Designing a minibinder against a Myxococcia methyltransferase

The binder covered a largely hydrophobic surface on a SAM-dependent methyltransferase from Myxococcia: a helical stretch rich in leucine and phenylalanine, bordered by loops carrying polar and charged groups. All structures and effects on binding were computed, not measured.

Target sequence: MDRAERFWDRFAAKYAAKPVDEPDAYEIKLAKTRQYFTPETQVLEFGCGTGTTAVTHAPYVHRIVAVDISQKMVDICKENAKRAEVENVEFLKGTLFDVPETFGSFDVVLGLSILHLVDDLDAHIQKVHGLLKPGGIFVSNSACIAQVNWLMKLFFPVGAALGLLPELNAFDAQTLTGSLQKAGFTIIEDLTLNKGELTHFIIAKK

Starting binder, 75 residues: MSAEELLKKVRSDPEKRELFRAFVDLLASAPSDRNSKPYKKAKKIFKEMQEKFGLVVLDDDEFFRMFIAMEAASQ

In silico complex, binder last:
Amino acid sequence: MDRAERFWDRFAAKYAAKPVDEPDAYEIKLAKTRQYFTPETQVLEFGCGTGTTAVTHAPYVHRIVAVDISQKMVDICKENAKRAEVENVEFLKGTLFDVPETFGSFDVVLGLSILHLVDDLDAHIQKVHGLLKPGGIFVSNSACIAQVNWLMKLFFPVGAALGLLPELNAFDAQTLTGSLQKAGFTIIEDLTLNKGELTHFIIAKK
Amino acid sequence: MSAEELLKKVRSDPEKRELFRAFVDLLASAPSDRNSKPYKKAKKIFKEMQEKFGLVVLDDDEFFRMFIAMEAASQ
Repeated sequence: MDRAERFWDRFAAKYAAKPVDEPDAYEIKLAKTRQYFTPETQVLEFGCGTGTTAVTHAPYVHRIVAVDISQKMVDICKENAKRAEVENVEFLKGTLFDVPETFGSFDVVLGLSILHLVDDLDAHIQKVHGLLKPGGIFVSNSACIAQVNWLMKLFFPVGAALGLLPELNAFDAQTLTGSLQKAGFTIIEDLTLNKGELTHFIIAKK
Repeated sequence: MSAEELLKKVRSDPEKRELFRAFVDLLASAPSDRNSKPYKKAKKIFKEMQEKFGLVVLDDDEFFRMFIAMEAASQ
């Protein structure tokens, strides 16, 4: 079992009990994403966590496929969907690279609070591009914290080595936007709606 | 101090290990709100760590920025 998988399995219940940080910013992100939805829209979300966003978007689209590396997160997702009486979301244990090709291509891919948790930023962005239909969009929300030196150089490496903090892939905003553009995306929006302006909400078009 | 040096200190001394764990728990969970009790507790623990570990001194804004970054990463 991967260190990231073990961490998120242990942390899942605590994470699920946590209220949404900065709910006004979250509502703006939901509204901007929803502008791209029709009842025919096919959505993939990777790193779906507790499924709160997937469940919220479900009434506005045809189908959502949502994946998370943590089985405990997936179990929470299924319970949340049942509680909300949502039936058009399929939750799978896995990574972005585990999505069956039999699902075809998607109109929208969501990567929310996930790109800073994966090993290879370029590979994930290239995979998203390949999973999208022509004209499809990638909506991402990523912590760009490479410049927070004391956290990234000292506390995070030690905390991660002791199993107290998740492993992070630190990058800055220019690295993120550069990777999107190299993969063939056109950046439609890049917003910093959260405190400290470290989180970039990006809508990128294939 | 490097991450390697800090890790060595934390692994070799139970008191330092407990202090580091307490700090990291607050770093991961405290709101980015300078007036909150968890944030103020984190500052007190960090000051003790500076004295016992020989960590660098951070000004208030540098210290606070770490908590903002943790909130961003955990959304």

Each step made two swaps in the parent, the best design so far, and was compared with it. Swapped residues always belong to the binder, and the residues they touch belong to the target.

The first step combined Ala3→Gln and Leu27→Phe. Ala3 lay against Leu154 and Pro157, while Leu27 grazed Leu151 and Phe155. The pair was predicted to impair binding. Gln3 added a hydrogen bond to the Lys153 backbone, but Phe27 found no steady partner and the binder's Ser32 lost a hydrogen bond to Lys195, perhaps offsetting the gain.

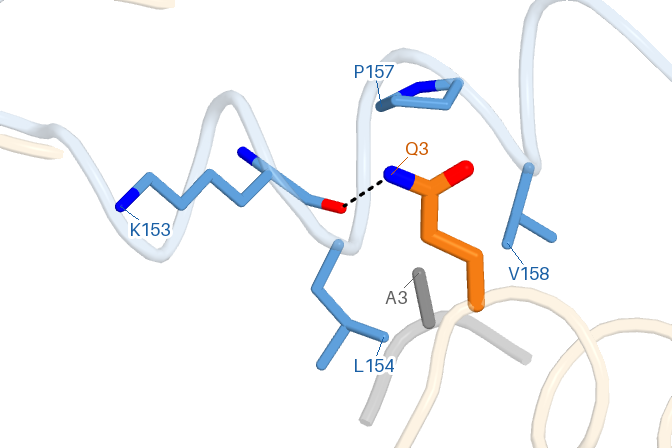
Ala3→Gln near Lys153, Leu154 and Pro157, with the old side chain gray, the new one orange and target residues blue. Each close-up shows one of several predicted models, with close polar atoms joined by dashes; the description keeps to bonds found in a majority of the models.

Ala69→Ile and Met70→Val came next, in helix 4. Ala69 touched Ile145 and Val148, and Met70 touched Leu151 and Phe156. These swaps were expected to hurt. Ile69 traded Val148 for Met152 and Phe156, while Val70 lost Leu151. Beta-branched residues may have fitted this helix poorly.

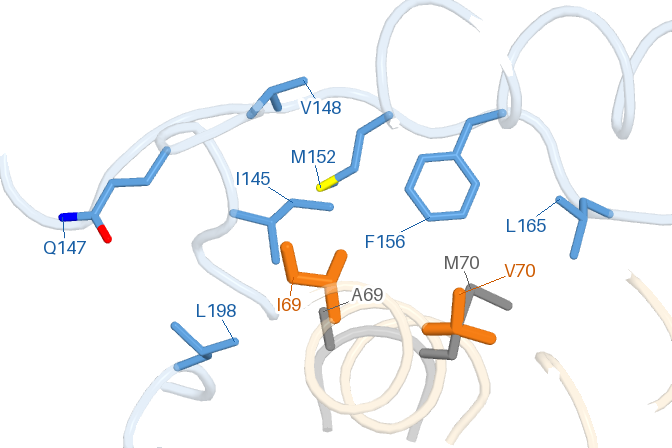
Ala69→Ile and Met70→Val beside Ile145, Val148, Met152 and Phe156.

Leu7→Lys was paired with Ala72→Val. Leu7 nestled against Val158, Ala161 and Leu162, whereas Ala72 only brushed His116, Ala143, Leu198 and Thr199. Predicted binding was severely impaired, and no reliable complex emerged. A charge on a greasy patch or crowding at position 72 could have been responsible.

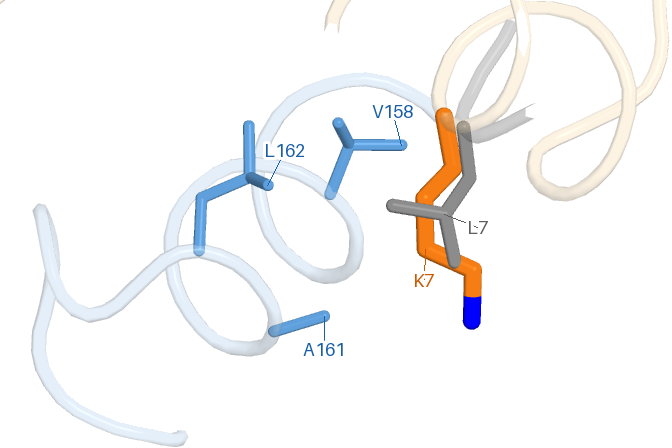
Leu7→Lys with Val158, Ala161 and Leu162.

Leu55→Ala and Ile68→Tyr replaced a leucine skimming Leu154 and Phe155 and an isoleucine resting on Lys195. This was expected to hurt considerably. Tyr68 hydrogen-bonded to the backbones of Lys195 and Gly196, but Ala55 made no lasting contact and the binder's Gln75 lost its bond to Tyr15. The new bonds apparently could not compensate.

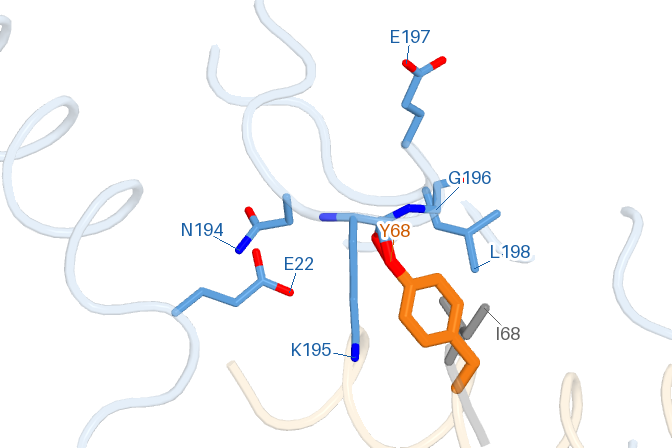
Ile68→Tyr next to Lys195 and Gly196.

Arg11→Gln accompanied Phe20→Leu. Arg11 lightly touched Ala161 and Leu162, while Phe20 spanned Phe155, Val158, Gly159, Leu162 and Leu164. The prediction was impaired binding. Gln11 had no steady contact, and Leu20 kept only Phe155 and Val158, probably being too small to cover the hollow at Gly159.

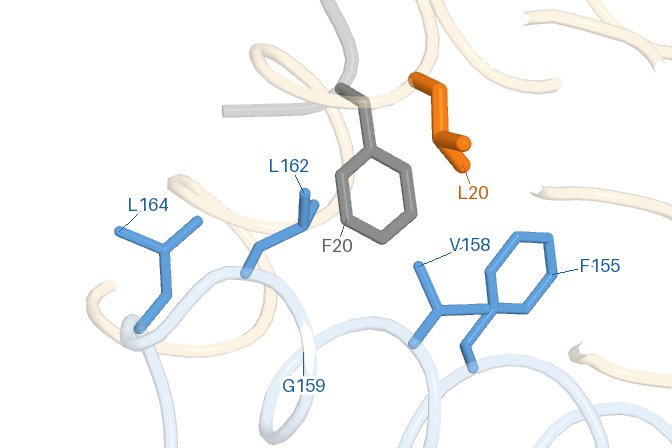
Phe20→Leu among Phe155, Val158, Gly159, Leu162 and Leu164.

Leu7→Tyr and Ala72→Leu enlarged the leucine on Val158, Ala161 and Leu162 and the alanine near Ala143 and Leu198. Together they were expected to hurt badly. The binder could not be placed with confidence, possibly because one or both sites lacked room.

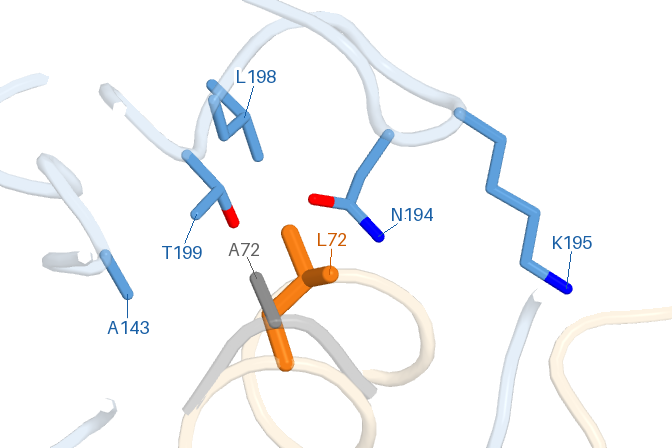
Ala72→Leu near Ala143, Leu198 and Thr199.

Phe46→Tyr and Leu55→Met both concerned Phe155, which Phe46 pressed against and Leu55 grazed. They were predicted to impair binding. Both new residues packed on Phe155, so the contacts offered little explanation, although burying a hydroxyl can be costly.

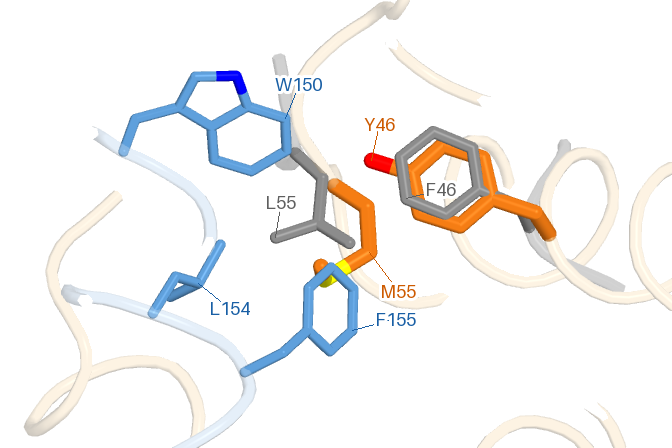
Phe46→Tyr and Leu55→Met around Trp150, Leu154 and Phe155.

Leu6→Thr and Leu7→Ala shortened neighbours in helix 1. Leu6 lay on Leu154 and Val158, and Leu7 on Val158, Ala161 and Leu162. A large impairment was predicted, with no dependable binding arrangement. Removing so much nonpolar surface plausibly loosened this helix's hold.

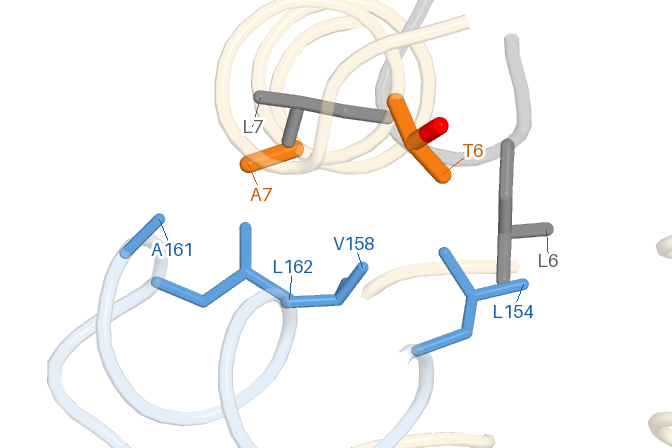
Leu6→Thr and Leu7→Ala facing Leu154, Val158, Ala161 and Leu162.

In Ala3→Met with Val56→Ile, the alanine had touched Leu154 and Pro157, and the valine Trp150. The combination was expected to hurt. Met3 exchanged Leu154 for Val158, and Ile56 stayed on Trp150. The added bulk seemed mostly to rearrange contacts, leaving the decline unexplained.

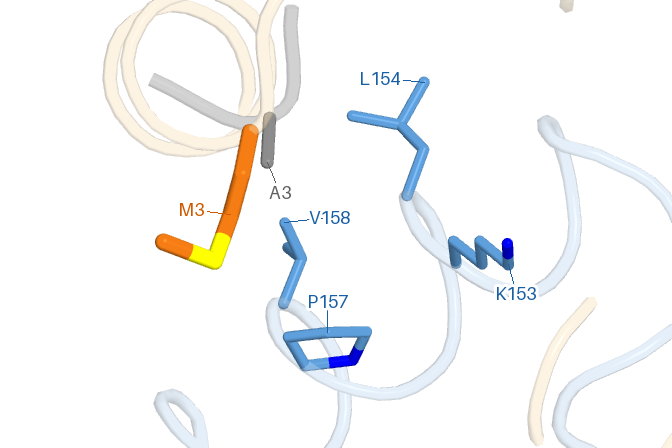
Ala3→Met near Leu154, Pro157 and Val158.

Leu7→Ile, again opposite Val158, Ala161 and Leu162, went with Met66→Lys, whose methionine lay among Trp150, Leu151 and Phe155. Binding was predicted to be greatly impaired, and the complex was too uncertain to interpret. Burying lysine was a likely cost. Still, every replacement of Leu7 had fared this way, hinting that leucine's shape mattered, though none was tested alone.

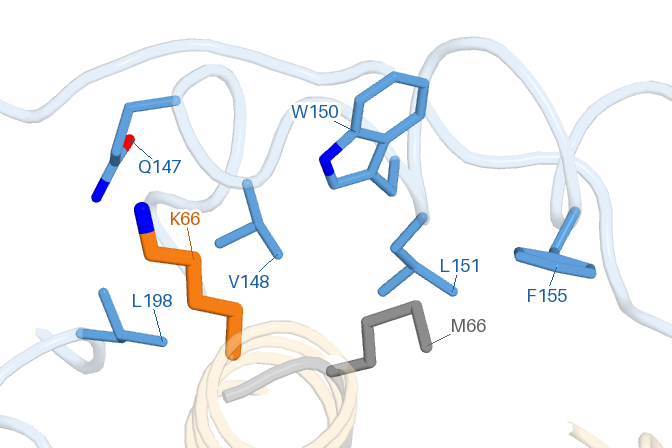
Met66→Lys, overlaid on the parent's pose, near Trp150, Leu151 and Phe155.

Phe23→Arg and Glu71→Phe altered a ring stacked against Phe155 and an acid close to the like charges of Asp21 and Glu22. The step was expected to hurt greatly, and it gave no trustworthy placement. Any relief of repulsion may have been outweighed by putting arginine in a hydrophobic contact.

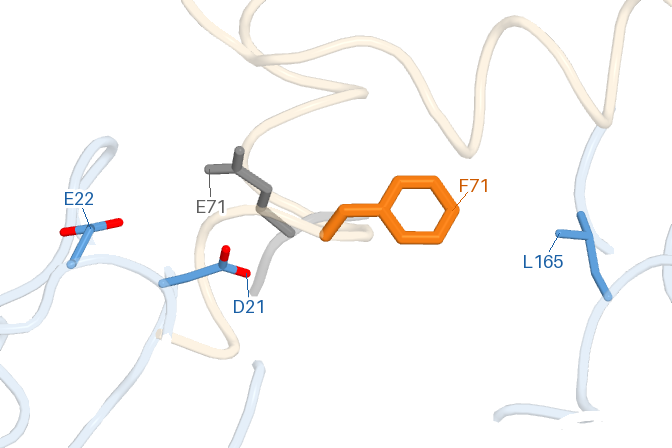
Glu71→Phe, overlaid on the parent's pose, near Asp21, Glu22 and Leu165.

Ile68→Ser and Ala72→Leu changed the residue leaning on Lys195 and the alanine just reaching Ala143 and Leu198. The predicted impairment was large. Ser68 lost steady contact, Leu72 packed on Leu198, and the binder's Ser32 lost a hydrogen bond to Lys195. New binder contacts with the target's Phe11 and Lys14 suggested that the binder had shifted.

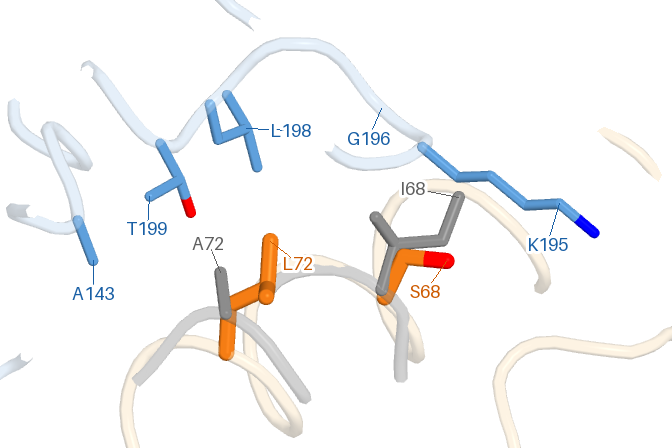
Ile68→Ser and Ala72→Leu beside Ala143, Lys195 and Leu198.

Phe20→Leu returned, now with Ala28→Val. Phe20 covered the patch from Phe155 to Leu164, and Ala28 barely reached Leu165. This too was expected to hurt. Leu20 retained only Phe155, while Val28 merely brushed Lys18, Leu164 and Leu165. Both designs with Leu20 had lost coverage, pointing to the ring's value.

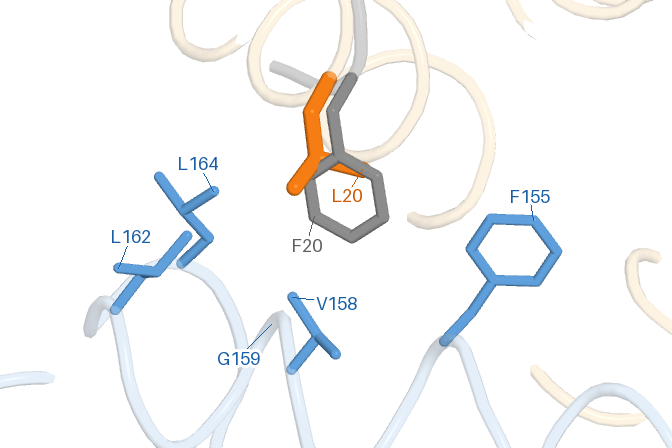
Phe20→Leu opposite Phe155, Val158, Leu162 and Leu164.

Arg17→Tyr was combined with Leu58→Glu. Arg17 had no steady partner, and Leu58 rested on Trp150. The pair was predicted to improve binding and became the new parent. Tyr17 packed on Leu162. Glu58 left Trp150, but the binder's Val57 now met Trp150 and Leu151, and its Glu62 met Asn149. Either the added ring or the resettled loop could have helped.

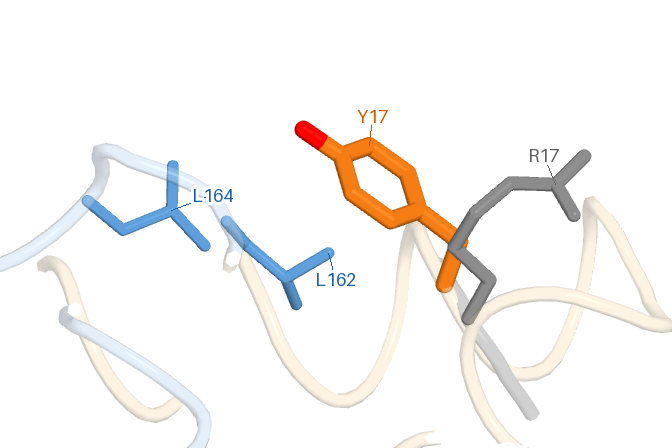
Arg17→Tyr beside Leu162 and Leu164.

Leu6→Val and Ser32→Tyr were made in this parent, where Leu6 touched Leu154 and Val158 and the Ser32 backbone hydrogen-bonded to Lys195. They were expected to hurt. Val6 kept both partners, while Tyr32 packed on Lys195 and bonded to the Gly196 backbone instead. Looser packing by valine or the altered loop bonding might explain it.

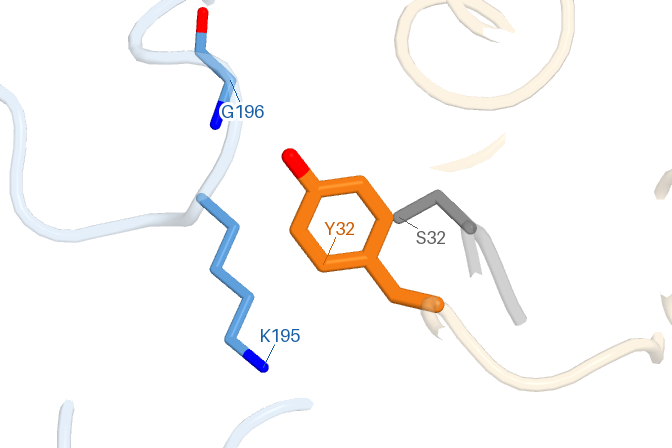
Ser32→Tyr next to Lys195 and Gly196.

Phe23→Tyr and Ala72→Val modified residues lying on Phe155 and Leu198, respectively. Predicted binding was sharply impaired. Tyr23 stayed on Phe155 and Val72 moved to Ala143, while the binder lost backbone hydrogen bonds from Ser32 to Lys195 and from Ala73 to His116. Every enlargement of Ala72 had accompanied a large decline, suggesting tight space, although a second swap was always present.

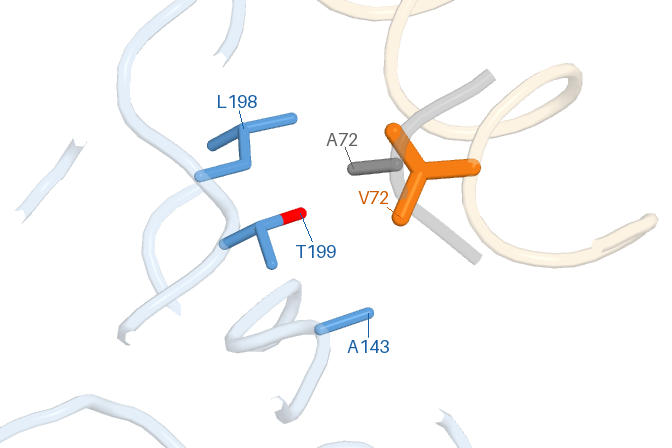
Ala72→Val among Ala143, Leu198 and Thr199.

Ser2→Thr and Ala28→Leu changed two marginal contacts: Ser2 grazed Leu154, and Ala28 grazed Lys18 and Leu165. These swaps were expected to help and were kept. Thr2 remained peripheral, but Leu28 packed on the target's Phe7, Phe11 and Leu165. Leucine probably reached a hydrophobic patch that alanine and valine were too short to fill, though its effect was not isolated.

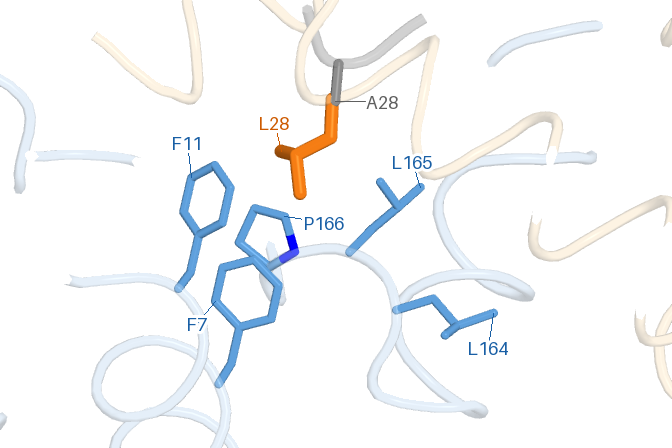
Ala28→Leu beside the target's Phe7, Phe11 and Leu165.

The best design carried Ser2→Thr, Arg17→Tyr, Ala28→Leu and Leu58→Glu, and was predicted to bind better than the start. Its interface was modelled with confidence, although the Tyr17 and Val57 contacts were no longer prominent.

Final binder: MTAEELLKKVRSDPEKYELFRAFVDLLLSAPSDRNSKPYKKAKKIFKEMQEKFGLVVEDDDEFFRMFIAMEAASQ

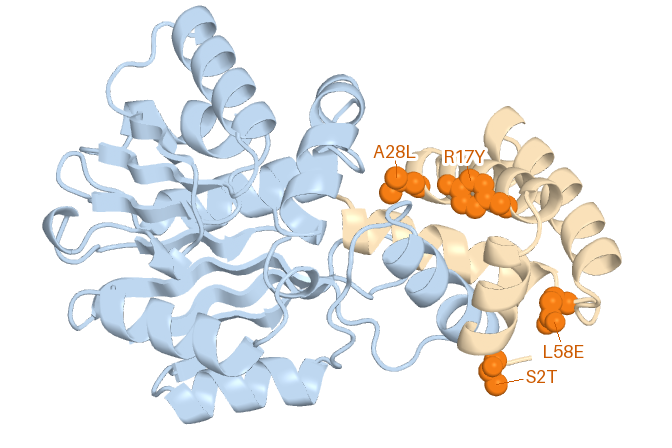
The final complex, with the target pale blue, the binder pale orange and side chains that differ from the start as orange spheres.

For this target, the predictions favored well-fitted nonpolar side chains over the surface from Leu151 to Leu165. On the binder, that meant leucines at 6 and 7 around the target's Val158, a broad phenylalanine at 20 over Gly159, phenylalanines at 23 and 46 against Phe155, and flexible methionines at 66 and 70 against Phe156 and its neighbours. Leucine at 28 extended this coverage to the target's Phe7 and Phe11. At the rim, the favored designs kept hydrogen bonds from the binder's Ser32 to Lys195 and from its Ala73 to His116, along with isoleucine at 68 and a small alanine at 72.

Since all swaps came in pairs, each preference was an inference. The predictions argued against placing charges or hydroxyls in the hydrophobic contacts, shrinking Phe20, replacing Leu7 or enlarging Ala72. The gains came in steps that enlarged a residue making little contact until it reached nonpolar target surface, while leaving the central packing residues unchanged.